Q: The target is a pyridoxamine 5'-phosphate oxidase family protein, or possibly one domain of it: MRDDIYFDPNTVEWVMTHCNVAQLGVQDGDSVYIVPVHFGFELDEQQHFCLYFHGNDAGKRARLMKADPHVGVEMCSDYQLLPAARDCLFSASFHSVIGKGTVKELAAAEDKVHALTVMMHHYVARMPHPLTEDMVKQVHVWRVDLDEVACKVKNPNENDQQILKEFGHQVDVPDAVSSSSQKADAKEPMD

The starting design is a 63-residue minibinder: NEKIERMKELLEEARKASGEERRELYDEFIDVFEKIPDDSEYAKEKDRLYLKMLLAMIGDDEN

Folding the sequences together gives this model.
């Protein structure tokens, strides 16, 4: 595998769109605390990514983020184990994003309305009714500004290959080694 | 208020449900929500319940 990692905003955005959960890594003294969050994301005018999530202000995650705003982010999607005719040759296809940045809590109600609306649109095509500032003013909403981000598209299928080519990438590595349904007994653990 | 109490019941029942049943309970919730005028004395409470429903739909209900 020579090059299955991409940095351009279009490709990263495409992968993020299909991820449902982000793993947020925060500093916990001499250790790392990892928590899953539902999120929304958007690109700013400079093509930099930001993520939004919400959560209470009293828990461990909130305390740690206030103590040190540096965070790591990971998300993945579309995992498929690709069995092969020989069991030891199995592989997997998947999409993933990794990144890092800084987190802050949003203070202005208008910013919370925007962030929560972006979050909901990540999961639903339409909200029944718009959010208002009065509705959200007491919600704790957090924003991560990513200063480094990359995505990986491992063993792209035909549709993935077409999309990557439309974004201007050469797809030099085809699908995983040939698979056979008769040899589907080897598995890669989920995580 | 009868509509407010119904909305609360639907959220609790939706919390216990999954799949299509949960979706149907949320659909009924929205129907009741829309029957409360925005200038009602209950507007603040219906808005609080609406936000609670939205956050529950993505699994981030913090209350």
């Amino acid at each position: 595998m020579r090059d299955d990692i991409y940095f351009d905003p279009n490709t990263v955005e495409w992968v993020m769109t299909h991820c449902n959960v982000a793993q947020l890594g925060v500093q916990d003294g001499d250790s790392v605390y990892i928590v899953p969050v539902h999120f929304g994301f958007e690109l700013d005018e400079q093509q930099h990514f930001c993520l939004y999530f919400h959560g209470n202000d009293a828990g461990k995650r909130a305390r740690l983020m206030k103590a040190d705003p540096h965070v790591g982010v990971e998300m993945c999607s579309d995992y498929q184990l690709l069995p092969a005719a020989r069991d030891c040759l199995f592989s997997a296809s998947f999409h993933s994003v990794i990144g890092k940045g800084t987190v802050k809590e949003l203070a202005a109600a208008e910013d919370k309305v925007h962030a929560l609306t972006v979050m909901m649109h990540h999961y639903v095509a339409r909200m029944p009714h718009p959010l208002t500032e009065d509705m959200v003013k007491q919600v704790h909403v957090w924003r991560v500004d990513l200063d480094e981000v990359a995505c990986k598209v491992k063993n792209p299928n035909e549709n993935d290959q077409q999309i990557l080519k439309e974004f201007g990438h050469q797809v030099d590595v085809p699908d995983a080694v040939s698979s056979s349904s008769q040899k589907a007994d080897a598995k890669e653990p989920m995580d | 208020n009868e509509k407010i109490e119904r909305m609360k019941e639907l959220l609790e029942e939706a919390r216990k449900a999954s799949g299509e049943e949960r979706r149907e309970l949320y659909d009924e919730f929205i129907d009741v929500f829309e029957k409360i005028p925005d200038d009602s004395e209950y507007a603040k409470e219906k808005d609080r319940l609406y936000l609670k429903m939205l956050l529950a739909m993505i699994g981030d209900d913090e209350n």

How does it sit on the target?

A: All structures and outcomes here are computed, with no measured affinities behind them. The binder's second helix lies along a target loop, with Ile30 against target Pro128, and Phe33 and Glu34 against target His129. On its third helix, Asp47, Tyr50 and Leu51 gather around target Met135, Leu54 and Ile58 cover target Met120, and Leu55 meets target His54. Just past that helix, binder Asp60 hydrogen-bonds to target His38.

Q: What does the binder mutation Leu54Met do?

A: It is predicted to be neutral. Methionine, also hydrophobic, rests on target Met120 as leucine does, though binder Glu34 loses its packing against target His129. The starting design stays.

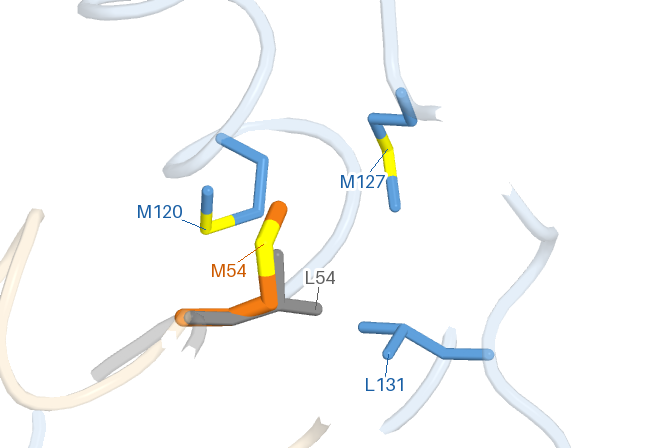
Leu54Met near target Met120, Met127 and Leu131, with the old side chain gray, the new one orange and target residues blue. Throughout, dashed lines are the polar contacts of just the one model drawn; the description keeps to bonds found in a majority of the models.

Q: And Phe33Trp+Leu54Gln+Glu62Asp?

A: Predicted binding is reduced. The variant cannot be placed reliably, so its contacts are unknown. A polar glutamine may suit target Met120 poorly, but the three mutations cannot be separated.

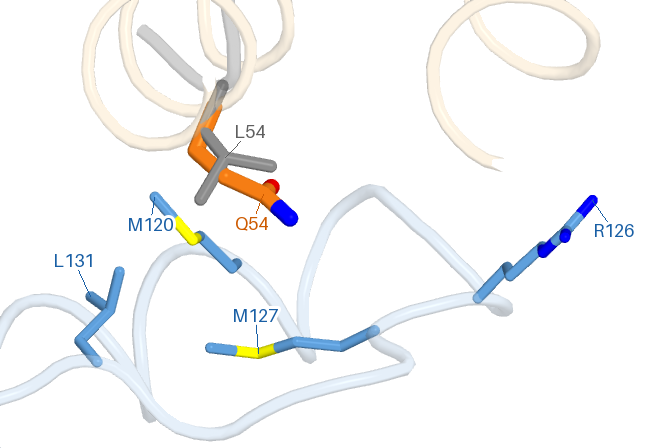
Leu54Gln with target Met120, Arg126, Met127 and Leu131.

Q: What about Ile30Val?

A: The modelled interface improves, and this becomes the best design so far. Both side chains touch target Pro128, so the contacts do not explain the gain. Valine, one carbon smaller, may fit the proline ring more comfortably.

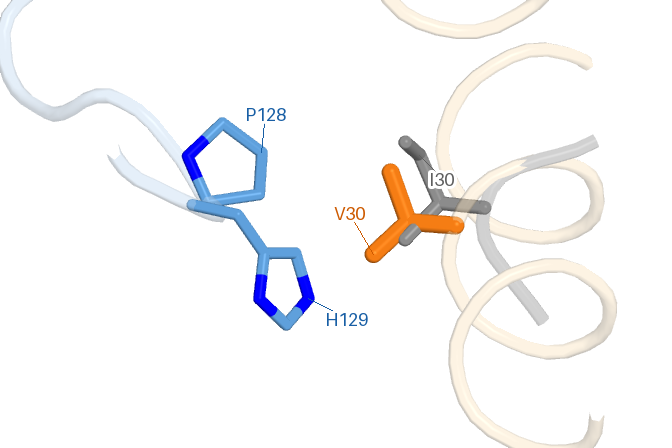
Ile30Val beside target Pro128 and His129.

Q: How does Glu34Phe fare on that background?

A: Predicted binding is essentially unchanged. Glutamate's hydrogen bond and packing with target His129 give way to a ring against target Pro128, perhaps an even trade. The mutation is not kept.

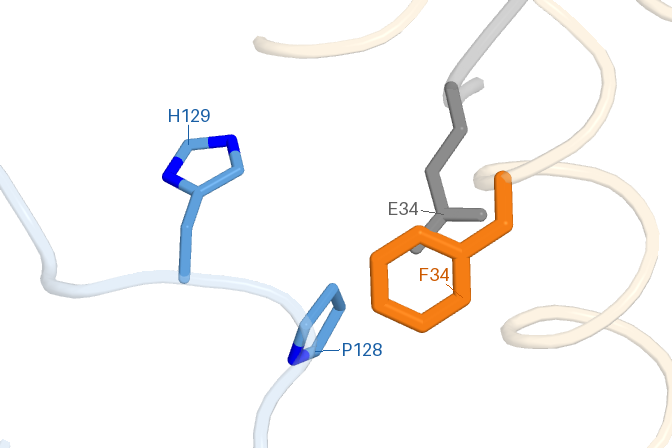
Glu34Phe beside target Pro128 and His129.

Q: What happens with Ile58Glu?

A: It is expected to hurt badly. Isoleucine lies against target Met120 and Tyr123 while its backbone hydrogen-bonds to target His38. With glutamate, no dependable binding arrangement emerges, plausibly because burying a charge in this hydrophobic patch is costly.

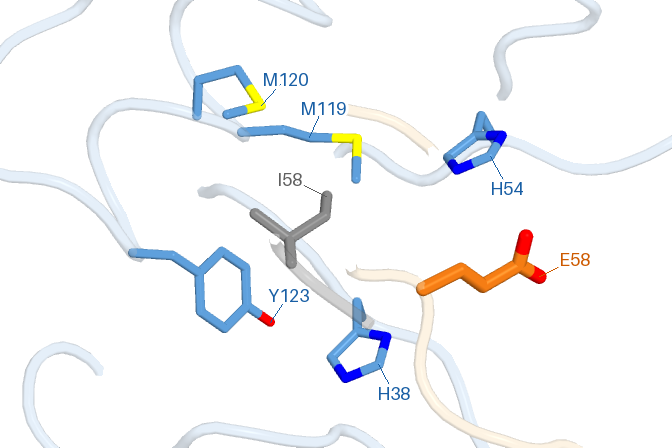
Ile58Glu laid onto the earlier design's pose, with target His38, His54, Met119, Met120 and Tyr123.

Q: And Leu55Phe?

A: Predicted binding is greatly improved. Phenylalanine keeps leucine's contact with target His54 and also reaches target Met119, suggesting that the larger ring fills spare room. Binder Ile58 gains contact with target His38, while binder Leu54 loses target Leu131 and binder Asp60 loses packing with target His54. The best design so far now carries Val30 and Phe55.

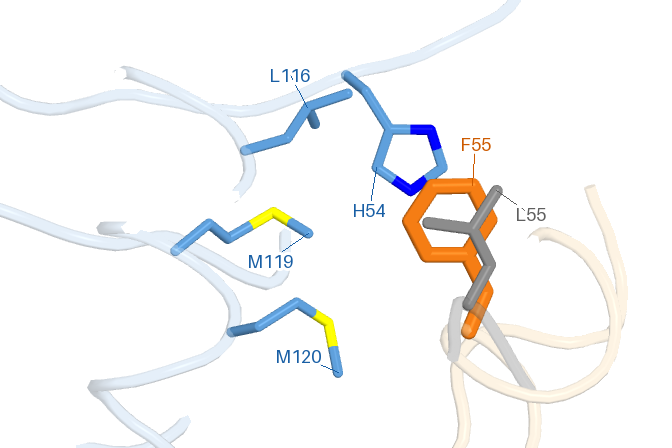
Leu55Phe among target His54, Leu116, Met119 and Met120.

Q: What of Phe33Glu+Asp47Asn+Phe55Leu?

A: The modelled interface deteriorates. Glu33 swaps packing for a hydrogen bond to target His129, Asn47 still touches target Met135, and Leu55 no longer reaches target Met119. The binder shifts, gaining contacts with target Arg126 and losing some with target His38. Reversing Leu55Phe is a likely contributor, though it is not isolated here.

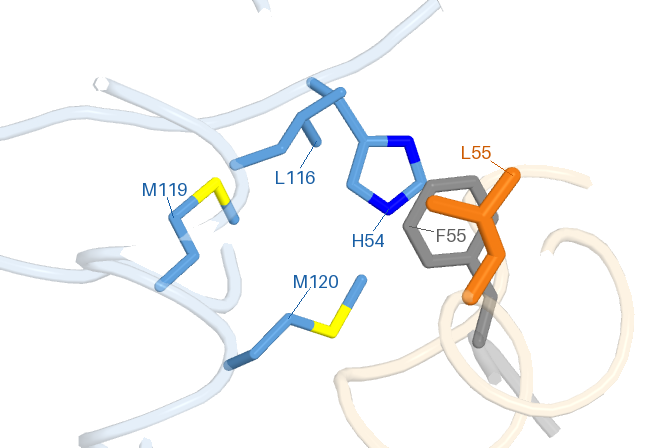
Phe55Leu among target His54, Leu116, Met119 and Met120.

Q: How about Phe33His+Gly59Leu+Asp60Leu?

A: This variant is predicted to be strongly deleterious. His33 adds a hydrogen bond to target His129, and both leucines touch target His38, but Leu60 cannot make aspartate's hydrogen bond to target His54. The binder moves toward contacts with target Arg126 and Met127, while its Tyr50 leaves target Met135 and its Phe55 leaves target Met119. The loop may need a flexible glycine or a polar aspartate, but no single mutation can be blamed.

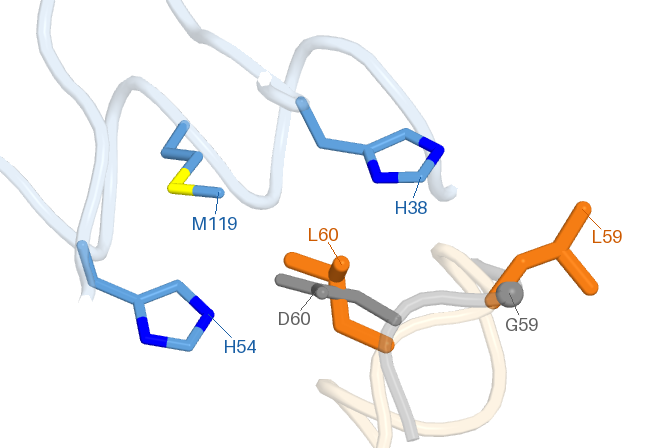
Gly59Leu and Asp60Leu near target His38, His54 and Met119.

Q: What does Ile58Leu do?

A: Predicted binding is sharply reduced. Leucine keeps the same partners, target His38, Met120 and Tyr123. Elsewhere, binder Phe55 loses target Met119 and binder Asp60 gains packing with target His54, which hardly explains so large a drop. Since leucine and glutamate both fare poorly, isoleucine's branched shape probably matters as well as its hydrophobicity.

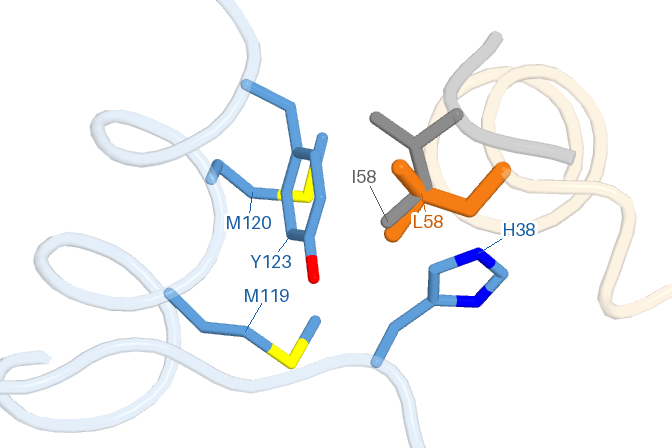
Ile58Leu with target His38, Met119, Met120 and Tyr123.

Q: And Phe33Tyr+Glu34Asp+Met57Leu?

A: Together they are expected to help. Tyr33 keeps a ring against target His129, and Asp34 hydrogen-bonds to that histidine, whereas Glu34 in this background only grazes target Pro128. Leu57 settles against target Val124, which methionine merely brushes. Binder Tyr26 and Asp27 also engage target Arg126, and binder Leu54 gains target Met127.

Binder Phe55 loses target Met119 and binder Ile58 loses packing with target His38, so neither contact seems indispensable. No one mutation can take the credit, and all three join the best design so far.

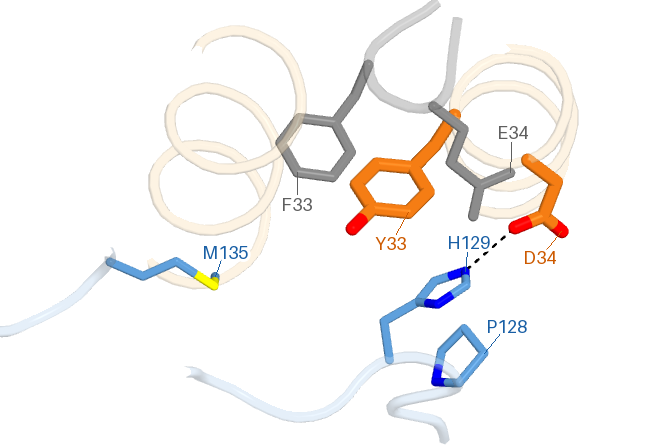
Phe33Tyr and Glu34Asp with target Pro128, His129 and Met135.

Q: How does Asp34Trp fare?

A: The modelled interface deteriorates markedly. The hydrogen bond to target His129 disappears, and tryptophan leans on target Pro128, as binder Tyr50 now does too. Phenylalanine makes a similar exchange harmlessly in an earlier background, so tryptophan may be too bulky, or the bond may matter more in this design.

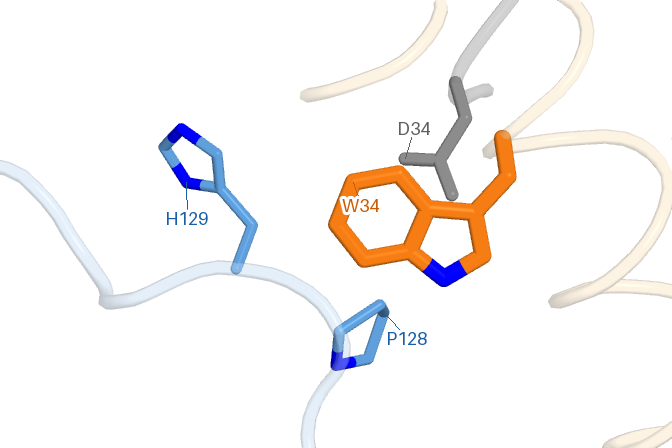
Asp34Trp beside target Pro128 and His129.

Q: What about Asp61Glu?

A: It is predicted to be neutral and is not kept. Neither acidic side chain makes lasting contact with the target from this loop position.

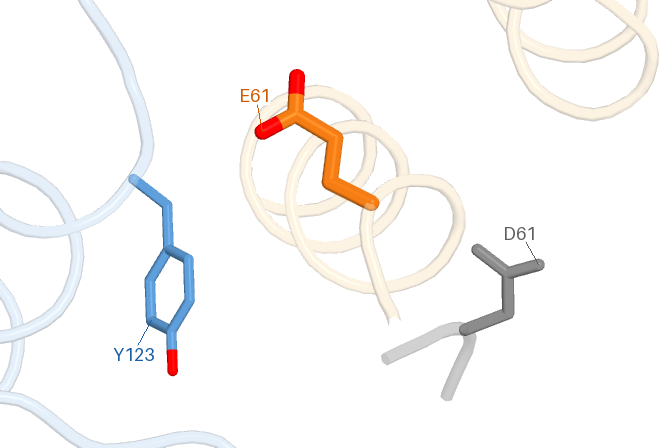
Asp61Glu near target Tyr123, with the old binder laid onto the new pose.

Q: And Ala56Val?

A: Predicted binding stays about the same, so alanine remains. Although it neighbours binder Phe55 and Leu57, position 56 has no consistent target partner with either side chain.

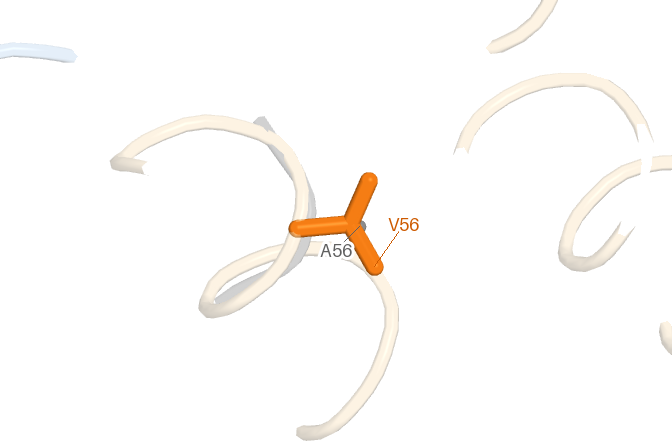
Ala56Val, with no target residue close enough to be drawn.

Q: What happens with Glu2Pro+Met7Gln+Asp61Glu?

A: The modelled interface is largely unaffected, and none is kept. Positions 2 and 7 lie in the binder's first helix and, like 61, stay clear of the target before and after.

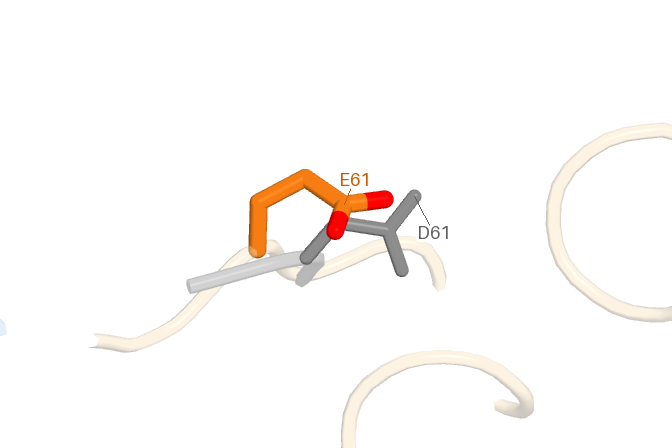
Asp61Glu in this triple variant, with no target residue close enough to be drawn.

Q: And with Lys16Ala+Glu20Ala+Asp61Glu?

A: Predicted binding is again unchanged. The charges removed from the binder's first and second helices have no regular target partners, nor does residue 61. The best design so far stands.

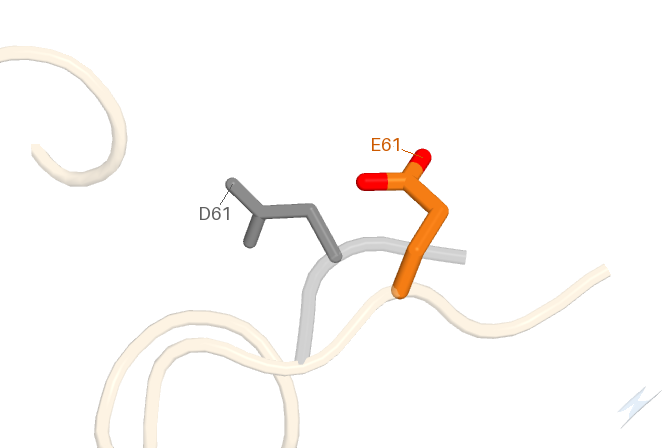
Asp61Glu from the variant with two alanine substitutions, with no target residue close enough to be drawn.

Q: What does Tyr26Asp+Tyr33Glu+Glu62Leu do?

A: The combination is expected to hurt considerably. Asp26 lacks tyrosine's hydrogen bond to the backbone of target Arg126, and Glu33 replaces ring packing with a hydrogen bond to target His129. Leu62 finds a new partner in target Val139, and other contacts reshuffle, with binder Leu51 leaving target Met135. Losing the tyrosines may loosen the hold on the target loop, though their separate effects are unknown.

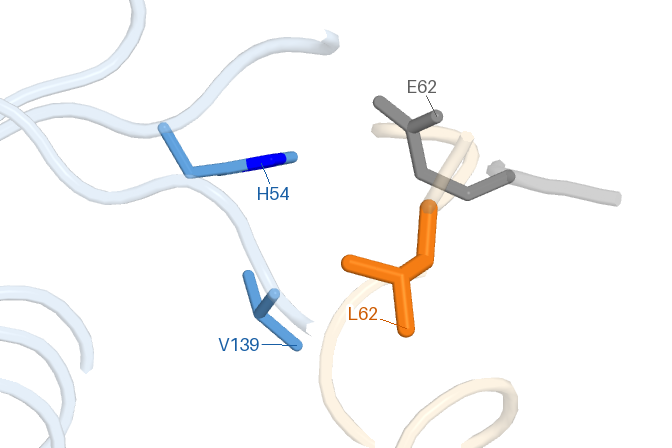
Glu62Leu with target His54 and Val139.

Q: How about Glu13Ala?

A: No real change in binding is predicted, and it is not kept. Neither residue engages the target from this spot on the first helix.

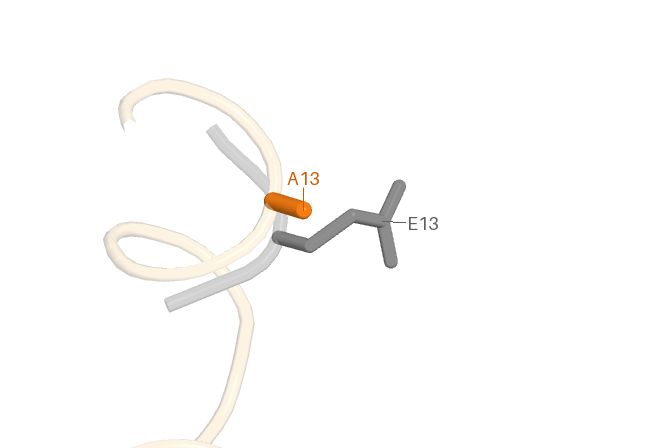
Glu13Ala, with no target residue close enough to be drawn.

Q: Which design is best overall?

A: The one carrying Ile30Val+Phe33Tyr+Glu34Asp+Leu55Phe+Met57Leu. Its interface is confidently modelled, and its predicted binding is greatly improved over the start. Its sequence is: NEKIERMKELLEEARKASGEERRELYDEFVDVYDKIPDDSEYAKEKDRLYLKMLFALIGDDEN

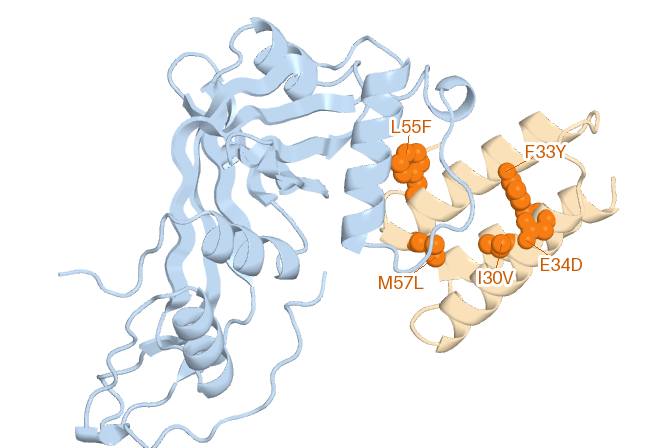
The final complex, with the target pale blue, the binder pale orange and side chains that differ from the start as orange spheres.

Q: What does this target want from a binder?

A: The predictions favor a closely fitted hydrophobic face on the third helix. The clearest preferences are phenylalanine at 55, which ends up against target His54, Leu116 and Met120, and isoleucine at 58, against target Met120 and Tyr123. Leucine or methionine suits 54. In the best design, binder Leu57 covers target Val124, and binder Asp47, Tyr50 and Leu51 surround target Met135.

On the second helix, they favor a small valine at 30 against target Pro128 and, with less certainty, phenylalanine or tyrosine at 33 and aspartate at 34 beside target His129. Polar contacts secure the edges: binder Tyr26 and Asp27 with target Arg126, and binder Asp60 with target His38 and His54.

The predictions argue against glutamate or leucine at 58, tryptophan at 34, and a return to leucine at 55. Glutamate, histidine or tryptophan at 33, glutamine at 54, aspartate at 26 and leucines at 59 and 60 are suspect, but appear only in combinations. Mutations confined to positions away from the target bring no predicted gain.